# Mutating an antibody against an anti-sigma factor antagonist

The target is an anti-sigma factor antagonist from Micrococcales, possibly a single domain of the full protein. Its site combines helices bearing hydrophobic side chains and serines with loops bearing several charged residues.

Target sequence: MDTPLATLRPTPSAEVHTSPSHTILTLRGEIDAASAPDFAAAVTAAEQAARPTTVHAGAVTFMDSSGIALLARLATRTPGRLRLVDPPEVVQFLLSVTRIGDMVEIVAGGDSAT

Starting antibody Fv: VH: QVQLVQSGAEVKKPGSSVKVSCKASGGTFSNYAISWVRQAPGQGLEWMGWILPFDGKTNYAQKFQGRVIITADESSNTAYMELNSLKSEDTAVYYCAKGLDSDDGLIALDIYNGLEIWGQGTMVTVSS VL: DIVLTQTPLSLPVSLGDQASISCRSSQSLPSRSSYNYRHWYLQKPGQSPKLLIYKASNRASGVPDRFSGSGSGTDFTLKISRVEAEDLGVYFCSQVPFYGIRTFGAGTKLELK

Modelled complex:
């Protein structure tokens, strides 16, 4: 397998937008133990909002167990099934080898903009 | 503490199959992956694949795709590796191994970790 | 396929020497954190491999502090600060770059001069 993610390395970052009916969390870059602090405030804000939550993952370039733990935390602390938009193959693989995959709904970007 | 005990040595003819067992004791069998690694005489280590016992999910090295079948039986805490269409170059010691537990306790992420616990190895000789 | 090139293949030493074994990945990994999944094993004659270093620089249980692992980019290194007789054997580097797929180097035989 060639290195499918080798050409783009966005800076780790997270944005959160909360409306009365839902929360949108956008994640970018590598999500691992070294970058977890860069995501912490946005994840906490999404948990505190306690709304149905959609995570946009199309700009995520890597994820390890630290990233999966963040998704598990969101899934258990927000209402309904956590929606995950455009996760790259590396994220989908981690969901498939853990039981966290049962806690999320994977959606295509056109379906889930809100 | 986890221990892995493998079945005994086998002598096989080309074209036949072999099935090696790996019985685990200790820990919770459904919570960790079992990897298979072989070593031809005088040669290095070659990863063959792993299995997640809790749902039977496997991943195989490309070289063995189509010839290897790895299975697990939770009722007996035993994993199996079957290699089909044997050739003389399949003569090797076959090991099962378990990785270190993941730091955060997430099931099966030990597939990335160092292989801490190894079986004693099973010599499979393929000769006419 | 990603290939790990291990050098040297044979390393003659005297007891008490410092030893250094290198591994190089044939391809860059997709992220900085992917380089964490690099491991080292020692195999003594007639034995199963034994884990020495896991996740780049962590010593496995019971491994003396004379063993250390480090890396830079596609290259990673095992150092033994003072070789003892029980350190003799074949050392293998290993990498798990994607999806739980493991690769091993060809091995380095650490042996007495």
């Amino acid at each position: 397998m060639d290195t499918p993610l080798a050409t783009l390395r966005p800076t780790p970052s997270a944005e959160v937008h909360t409306s009365p009916s839902h929360t949108i969390l956008t994640l970018r870059g590598e999500i691992d133990a070294a970058s977890a602090p860069d995501f912490a405030a946005a994840v906490t804000a999404a948990e505190q909002a306690a709304r149905p939550t959609t995570v946009h993952a199309g700009a995520v370039t890597f994820m390890d167990s630290s990233g999966i733990a963040l998704l598990a935390r969101l899934a258990t602390r927000t209402p309904g099934r956590l929606r995950l938009v455009d996760p790259p193959e590396v994220v989908q693989f981690l969901l498939s080898v853990t039981r966290i995959g049962d806690m999320v709904e994977i959606v295509a970007g056109g379906d889930s903009a809100t | 503490q986890v221990q892995l005990v493998q079945s005994g040595a086998e002598v096989k003819k080309p074209g036949s199959s072999v099935k090696v067992s790996c019985k685990a004791s200790g820990g919770t069998f459904s919570n960790y992956a079992i990897s298979w690694v072989r070593q031809a005489p005088g040669q290095g280590l070659e990863w063959m694949g792993w299995i997640l016992p809790f749902d039977g999910k496997t991943n195989y090295a490309q070289k063995f795709q189509g010839r290897v079948i790895i299975t697990a039986d939770e009722s007996s805490n035993t994993a199996y590796m079957e290699l089909n269409s044997l050739k003389s170059e399949d003569t090797a010691v076959y090991y099962c191994a378990k990785g270190l537990d993941s730091d955060d306790g997430l099931i099966a992420l030990d597939i990335y970790n160092g292989l801490e616990i190894w079986g004693q190895g099973t010599m499979v000789t393929v000769s006419s | 396929d990603i290939v790990l090139t291990q050098t040297p293949l044979s390393l003659p030493v005297s007891l008490g020497d410092q030893a250094s074994i290198s591994c190089r990945s044939s391809q860059s990994l997709p992220s900085r954190s992917s380089y964490n999944y690099r491991h080292w094993y020692l195999q003594k004659p007639g034995q199963s491999p034994k884990l020495l270093i896991y996740k780049a620089s962590n010593r496995a249980s019971g491994v003396p502090d004379r063993f250390s692992g480090s890396g830079s980019g596609t290259d990673f290194t095992l150092k033994i600060s003072r070789v003892e007789a029980e350190d003799l054997g074949v050392y293998f580097c290993s990498q798990v770059p994607f999806y739980g797929i493991r690769t091993f180097g060809a091995g380095t035989k650490l042996e007495l001069k």

The structures and binding effects described here may be plausible, but all are computed and none is measured. Binder residues carry H: for the heavy chain or L: for the light chain, and target residues have no prefix. Numbering is sequential along each chain.

In the starting model, H:W50, H:L52, H:I111 and H:Y112 gather around the hydrophobic patch of F93, L94 and V97. H:D104 hydrogen-bonds to S65, while CDR-L1 meets E30, D32 and F62. Each mutant is made from, and compared with, the incumbent, meaning the best design so far.

## 1. H:A108G

Problem: What does removing a methyl group from CDR-H3 with H:A108G do?

Solution: Computed binding goes up, and the mutant becomes the incumbent. Alanine and glycine both only graze V97. Elsewhere, L:Y99 gains packing against V90 and H:L106 loses it against S65. Glycine may let the loop adopt a more suitable shape, since its own contact is unchanged.

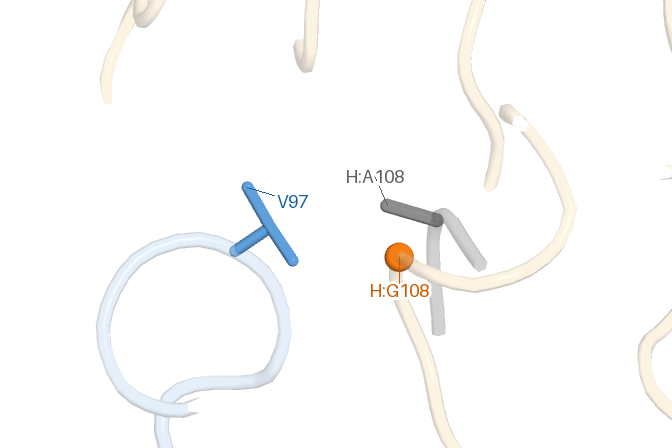
H:A108G beside V97, with the old side chain gray, the new one orange and the target's residues blue. Only one of the repeated predictions is pictured each time, with dashes for its possible hydrogen bonds; the text follows the consensus of the predictions, so the two can differ.

## 2. L:P97T

Problem: L:P97T replaces a CDR-L3 proline with threonine. How does the complex respond?

Solution: The mutation is predicted to stabilize the complex and is carried forward. Neither residue holds a steady contact with the target. However, H:F54 now rests against T98 and H:K57 against S96, while H:Y112 leaves F93 and L:Y99 leaves V90. The benefit seems indirect, perhaps because a less constrained backbone changes how the loops sit.

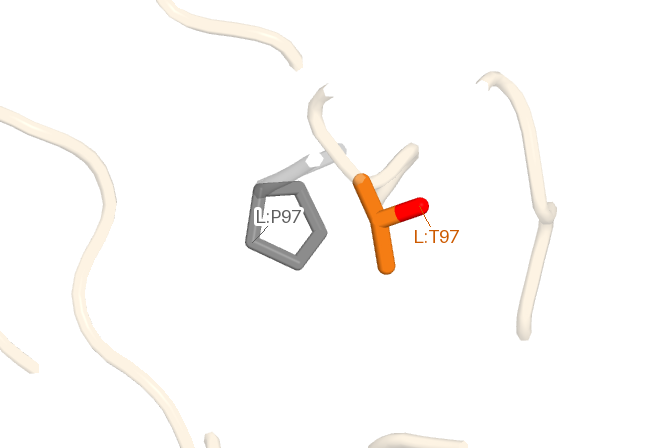
L:P97T, with no target residue near enough to show.

## 3. H:S102D

Problem: How does adding a negative charge to CDR-H3 with H:S102D affect the design?

Solution: Predicted affinity is about the same, so the incumbent stays. Neither serine nor aspartate engages the target consistently here. Nearby H:D104 loses its hydrogen bond to S65, with no evident net cost.

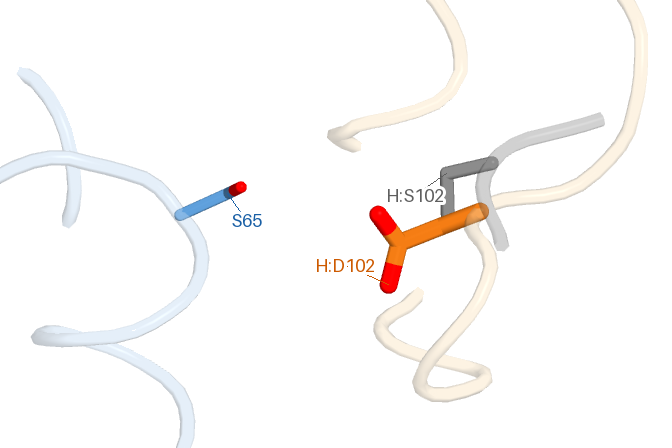
H:S102D, shown with S65 of the target.

## 4. L:S33I and L:Y35S

Problem: In CDR-L1, L:S33I adds a hydrophobic side chain and L:Y35S removes an aromatic ring. What follows?

Solution: The pair is predicted to be tolerated, without a gain, and is not kept. L:S33 only brushes D32, whereas isoleucine packs against F62, a natural partner for it. Position L:35 has no lasting contact in either form. A new hydrophobic contact therefore need not improve the design as a whole.

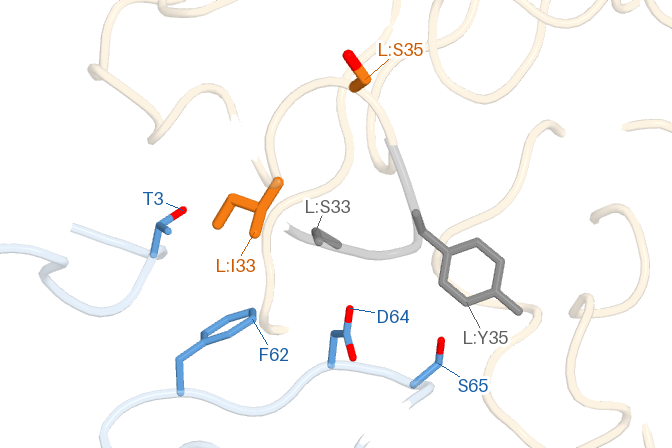
L:S33I and L:Y35S with target residues T3, F62, D64 and S65.

## 5. H:I111Y

Problem: What happens when H:I111Y exchanges a branched CDR-H3 side chain for an aromatic one?

Solution: Predicted affinity falls, and isoleucine stays. Tyrosine still lies against F93 and V97, as isoleucine does, but its neighbor H:Y112 loses its packing with L94. The larger ring probably disturbs the fit along this hydrophobic helix face.

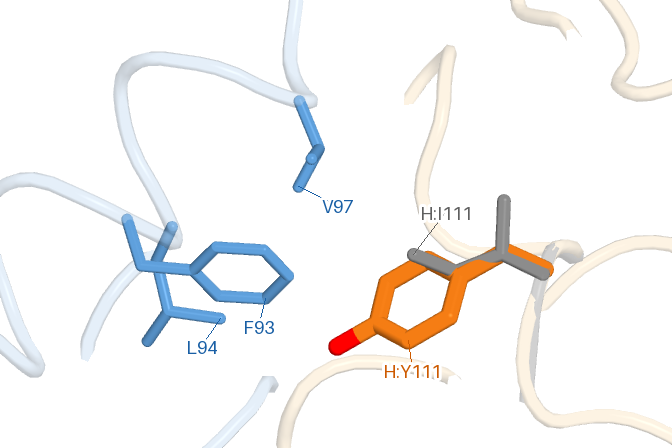
H:I111Y with target residues F93, L94 and V97.

## 6. H:I111L and L:S34A

Problem: H:I111L moves a side-chain branch in CDR-H3, and L:S34A removes a hydroxyl from CDR-L1. How do they fare together?

Solution: Computed binding goes down, and the mutant is set aside. Leucine keeps the contact with V97 but loses F93, and alanine cannot make the hydrogen bond that L:S34 forms with D64. H:F54 also leaves T98, although L:S31 gains packing with F62 and L:S33 with D32. This mutant alone cannot show which mutation is responsible.

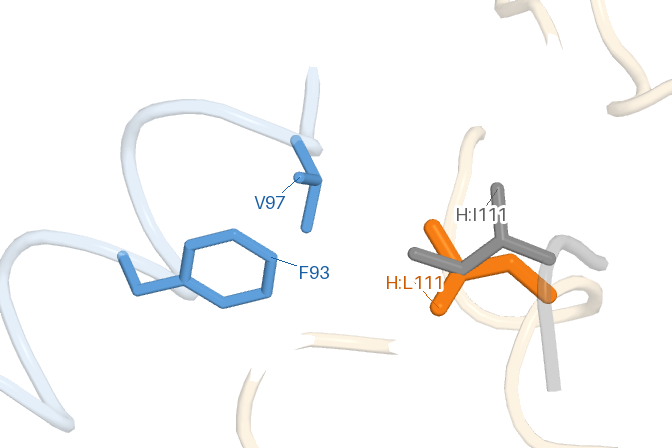
H:I111L with target residues F93 and V97.

## 7. H:I111L

Problem: What does H:I111L do by itself?

Solution: It is predicted to destabilize the complex, so the incumbent stands. Again leucine reaches V97 but not F93, and this mutation could account for the previous result. Since both an isomer and a larger aromatic residue fall short, the position appears to favor isoleucine's particular shape.

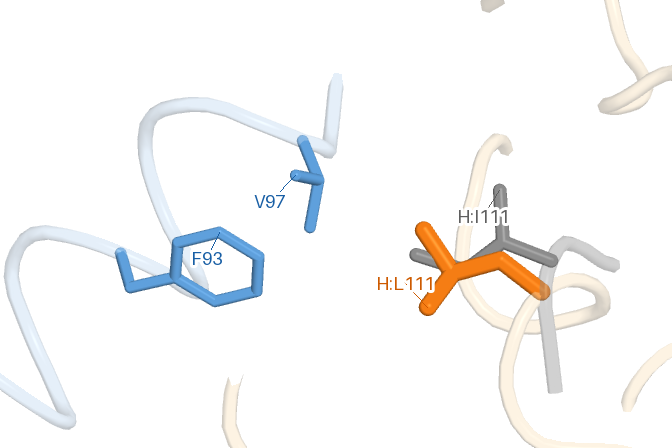
The single mutation H:I111L beside F93 and V97.

## 8. H:S102D and H:D104N

Problem: H:S102D and H:D104N together shift a negative charge along CDR-H3. What is the effect?

Solution: Predicted affinity rises, and both mutations enter the incumbent. Where H:D104 hydrogen-bonds to S65, H:N104 bonds to S65 and S66 and also packs against S65. Position H:102, previously unengaged, now bonds to S65 through its aspartate. H:L109 gains packing with I68, and L:R32 with E30.

Mutant 3 shows that H:S102D alone is neutral, so H:D104N makes the difference in this setting, though it is never tried without H:S102D. Its amide can both donate and accept hydrogen bonds, which suits serines, and it may relieve repulsion between nearby aspartates.

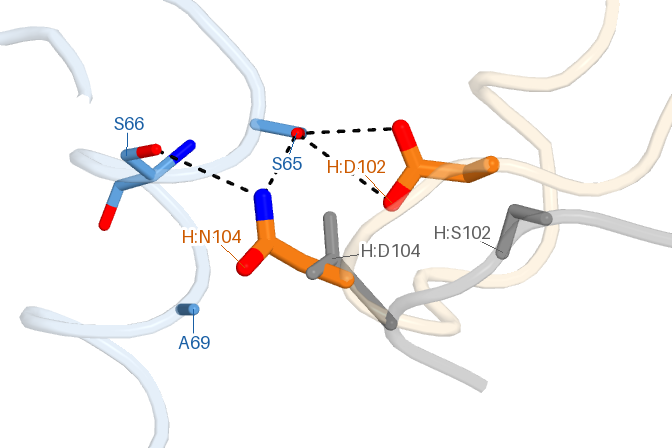
H:S102D and H:D104N with target residues S65, S66 and A69.

## 9. H:I107T

Problem: H:I107T makes a CDR-H3 residue smaller and more polar. Does it matter?

Solution: Computed binding hardly moves, and the mutation is not adopted. Threonine lies against R99 just as isoleucine does, although H:L109 slips away from I68. The contact with this arginine apparently does not require a strongly hydrophobic partner.

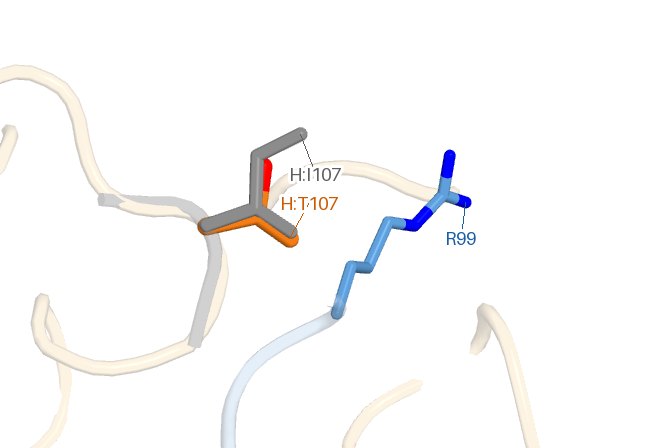
H:I107T beside R99 of the target.

## 10. H:D103E and L:S34A

Problem: What comes of lengthening a CDR-H3 acid with H:D103E while making L:S34A in CDR-L1?

Solution: The combination is predicted to be tolerated but no better, leaving the incumbent in place. Neither position contacts the target steadily before or after, and L:S31 gains a hydrogen bond to E30. In this incumbent L:S34 already lacks its bond to D64, so alanine presumably has little to take away.

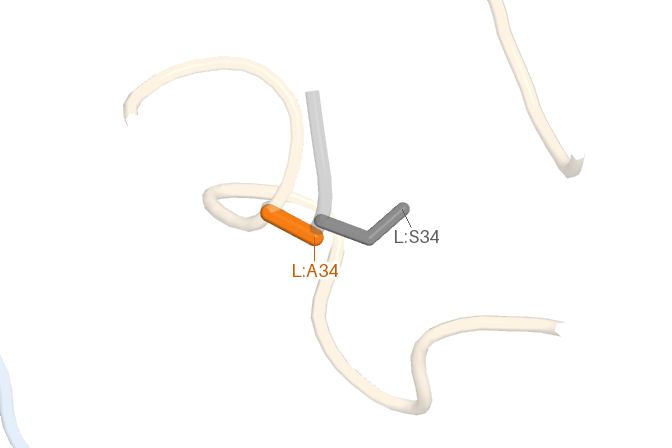
L:S34A, with no target residue within drawing range.

## 11. H:F54Y and H:G108R

Problem: H:F54Y adds a hydroxyl in CDR-H2, and H:G108R puts arginine into CDR-H3. How does this mutant compare?

Solution: The pair is predicted to be damaging and is dropped. H:F54 packs against T98 and R99, whereas tyrosine keeps R99 and hydrogen-bonds to the V97 backbone. H:G108 merely skims V97, but arginine brings a positive charge close to R99. H:N31 loses its hydrogen bond to R99, and H:L109 its contact with I68. Charge repulsion is a plausible cause, as is bulk where even alanine is disfavored, but neither mutation is tested alone.

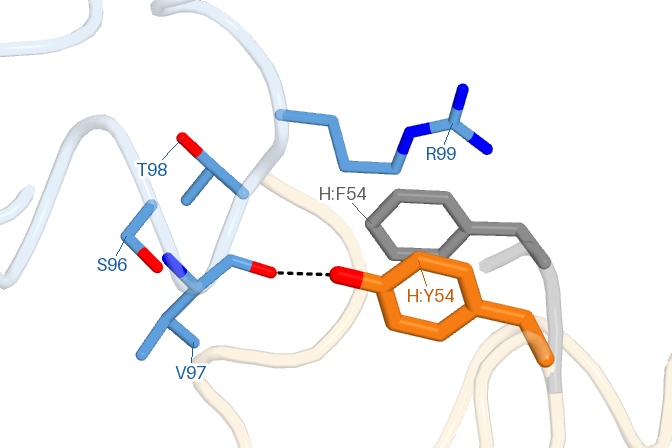
H:F54Y with target residues S96, V97, T98 and R99.

## 12. H:K57V and H:N104D

Problem: What results from H:K57V in CDR-H2 combined with the CDR-H3 reversion H:N104D?

Solution: Computed binding goes down, so neither mutation is kept. The long lysine lies along S96 and V97, which valine scarcely reaches. Aspartate at H:104 loses the asparagine's hold on S65 and S66, and H:D102 loses its bond to S65. H:L109 and L:R32 also give up packing with I68 and E30, respectively. This undoes the contacts gained in mutant 8, though valine may share the blame.

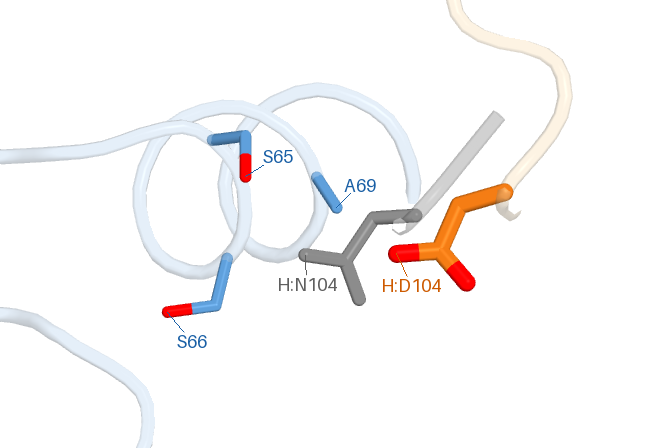
H:N104D with target residues S65, S66 and A69.

## 13. H:N104D and H:G108A

Problem: H:N104D and H:G108A restore two starting residues of CDR-H3. What happens?

Solution: Predicted affinity falls sharply, and the incumbent remains. H:D104 again lacks the asparagine's bonds to S65 and S66, while alanine, like glycine, only grazes V97. H:D102 lets go of S65, and both H:L106 and H:L109 leave I68, although L:F98 gains contact with F93. The size of the drop suggests that both reversions harm the loop's fit, consistent with mutants 1 and 8.

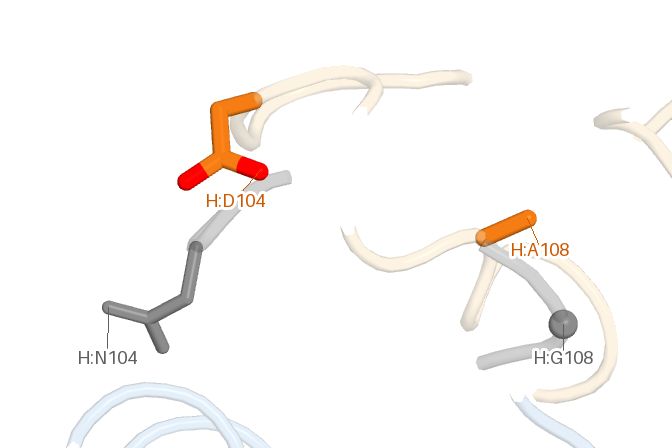
H:N104D and H:G108A, with the old binder overlaid on the new pose and no target residue close enough to draw.

## 14. L:F98Y

Problem: How does adding a hydroxyl to a CDR-L3 ring with L:F98Y affect the complex?

Solution: Predicted affinity is essentially unchanged, and phenylalanine is retained. Either ring packs against F62 and V90, and in the mutant L:Y99 also reaches V90. The shared aromatic ring seems to do the work.

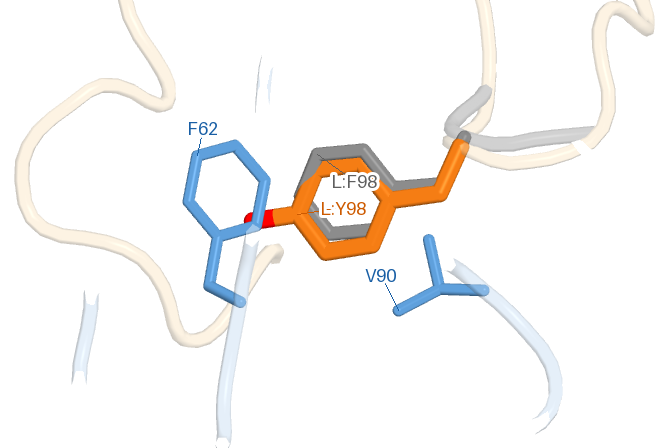
L:F98Y with target residues F62 and V90.

## 15. H:F54L and H:I107V

Problem: H:F54L and H:I107V shrink hydrophobic side chains in CDR-H2 and CDR-H3. What is the result?

Solution: Computed binding stays about level, and the incumbent is not replaced. Leucine keeps R99 but loses T98, while valine trades packing with R99 for glancing contact with V97 and T98. H:N31 parts from R99 and H:L109 from I68. A new backbone hydrogen bond between L:R32 and E30, and packing of L:Y99 against V90, may compensate.

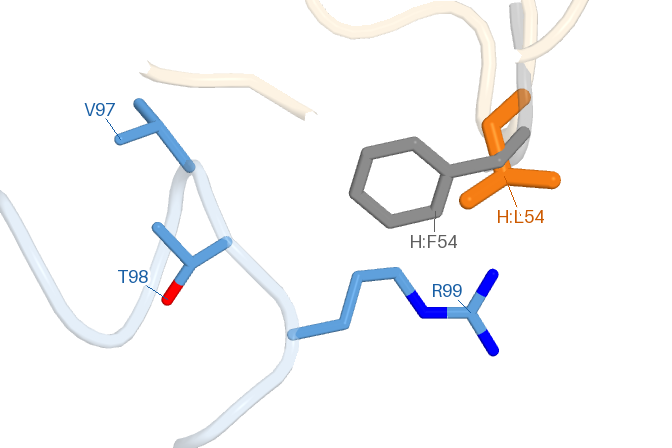
H:F54L with target residues V97, T98 and R99.

## What this target wants from a binder

The best design is mutant 8, which carries H:A108G, L:P97T, H:S102D and H:D104N. Its computed binding is far better than that of the starting design, and its interface is predicted with confidence.

Final sequence: VH: QVQLVQSGAEVKKPGSSVKVSCKASGGTFSNYAISWVRQAPGQGLEWMGWILPFDGKTNYAQKFQGRVIITADESSNTAYMELNSLKSEDTAVYYCAKGLDDDNGLIGLDIYNGLEIWGQGTMVTVSS VL: DIVLTQTPLSLPVSLGDQASISCRSSQSLPSRSSYNYRHWYLQKPGQSPKLLIYKASNRASGVPDRFSGSGSGTDFTLKISRVEAEDLGVYFCSQVTFYGIRTFGAGTKLELK

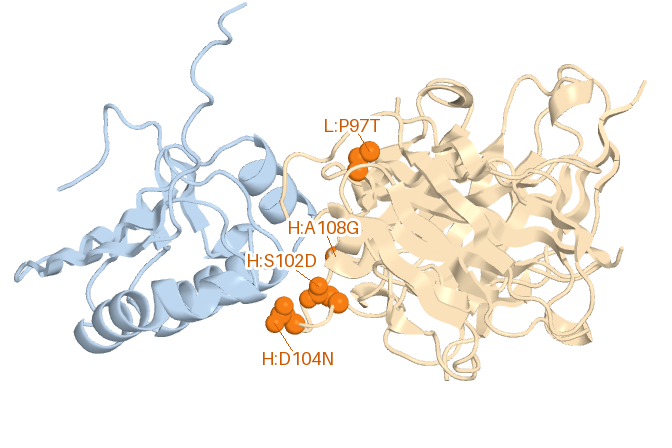
The final complex, with the target pale blue, the binder pale orange and the side chains that differ from the start as orange spheres.

The predictions favor close hydrophobic cover of F93, L94 and V97, supplied by H:L52, H:I111, H:Y112 and L:Y99, with isoleucine preferred at H:111. At S65 and S66 they favor a neutral amide at H:104 alongside aspartate at H:102, while H:L106 and H:L109 cover I68. Glycine at H:108 and threonine at L:97 appear to help indirectly.

Around this core, L:R32 forms salt bridges with E30 and D32, H:K57 lies along S96 and V97, and either phenylalanine or tyrosine at L:98 covers F62 and V90. Positions H:54 and H:107, facing R99, accept smaller side chains.

The predictions argue against leucine or tyrosine at H:111, against alanine at H:108, and against returning H:104 to aspartate. Less certainly, since the evidence comes from paired mutations, they also disfavor valine at H:57 and a positive charge at H:108 near R99.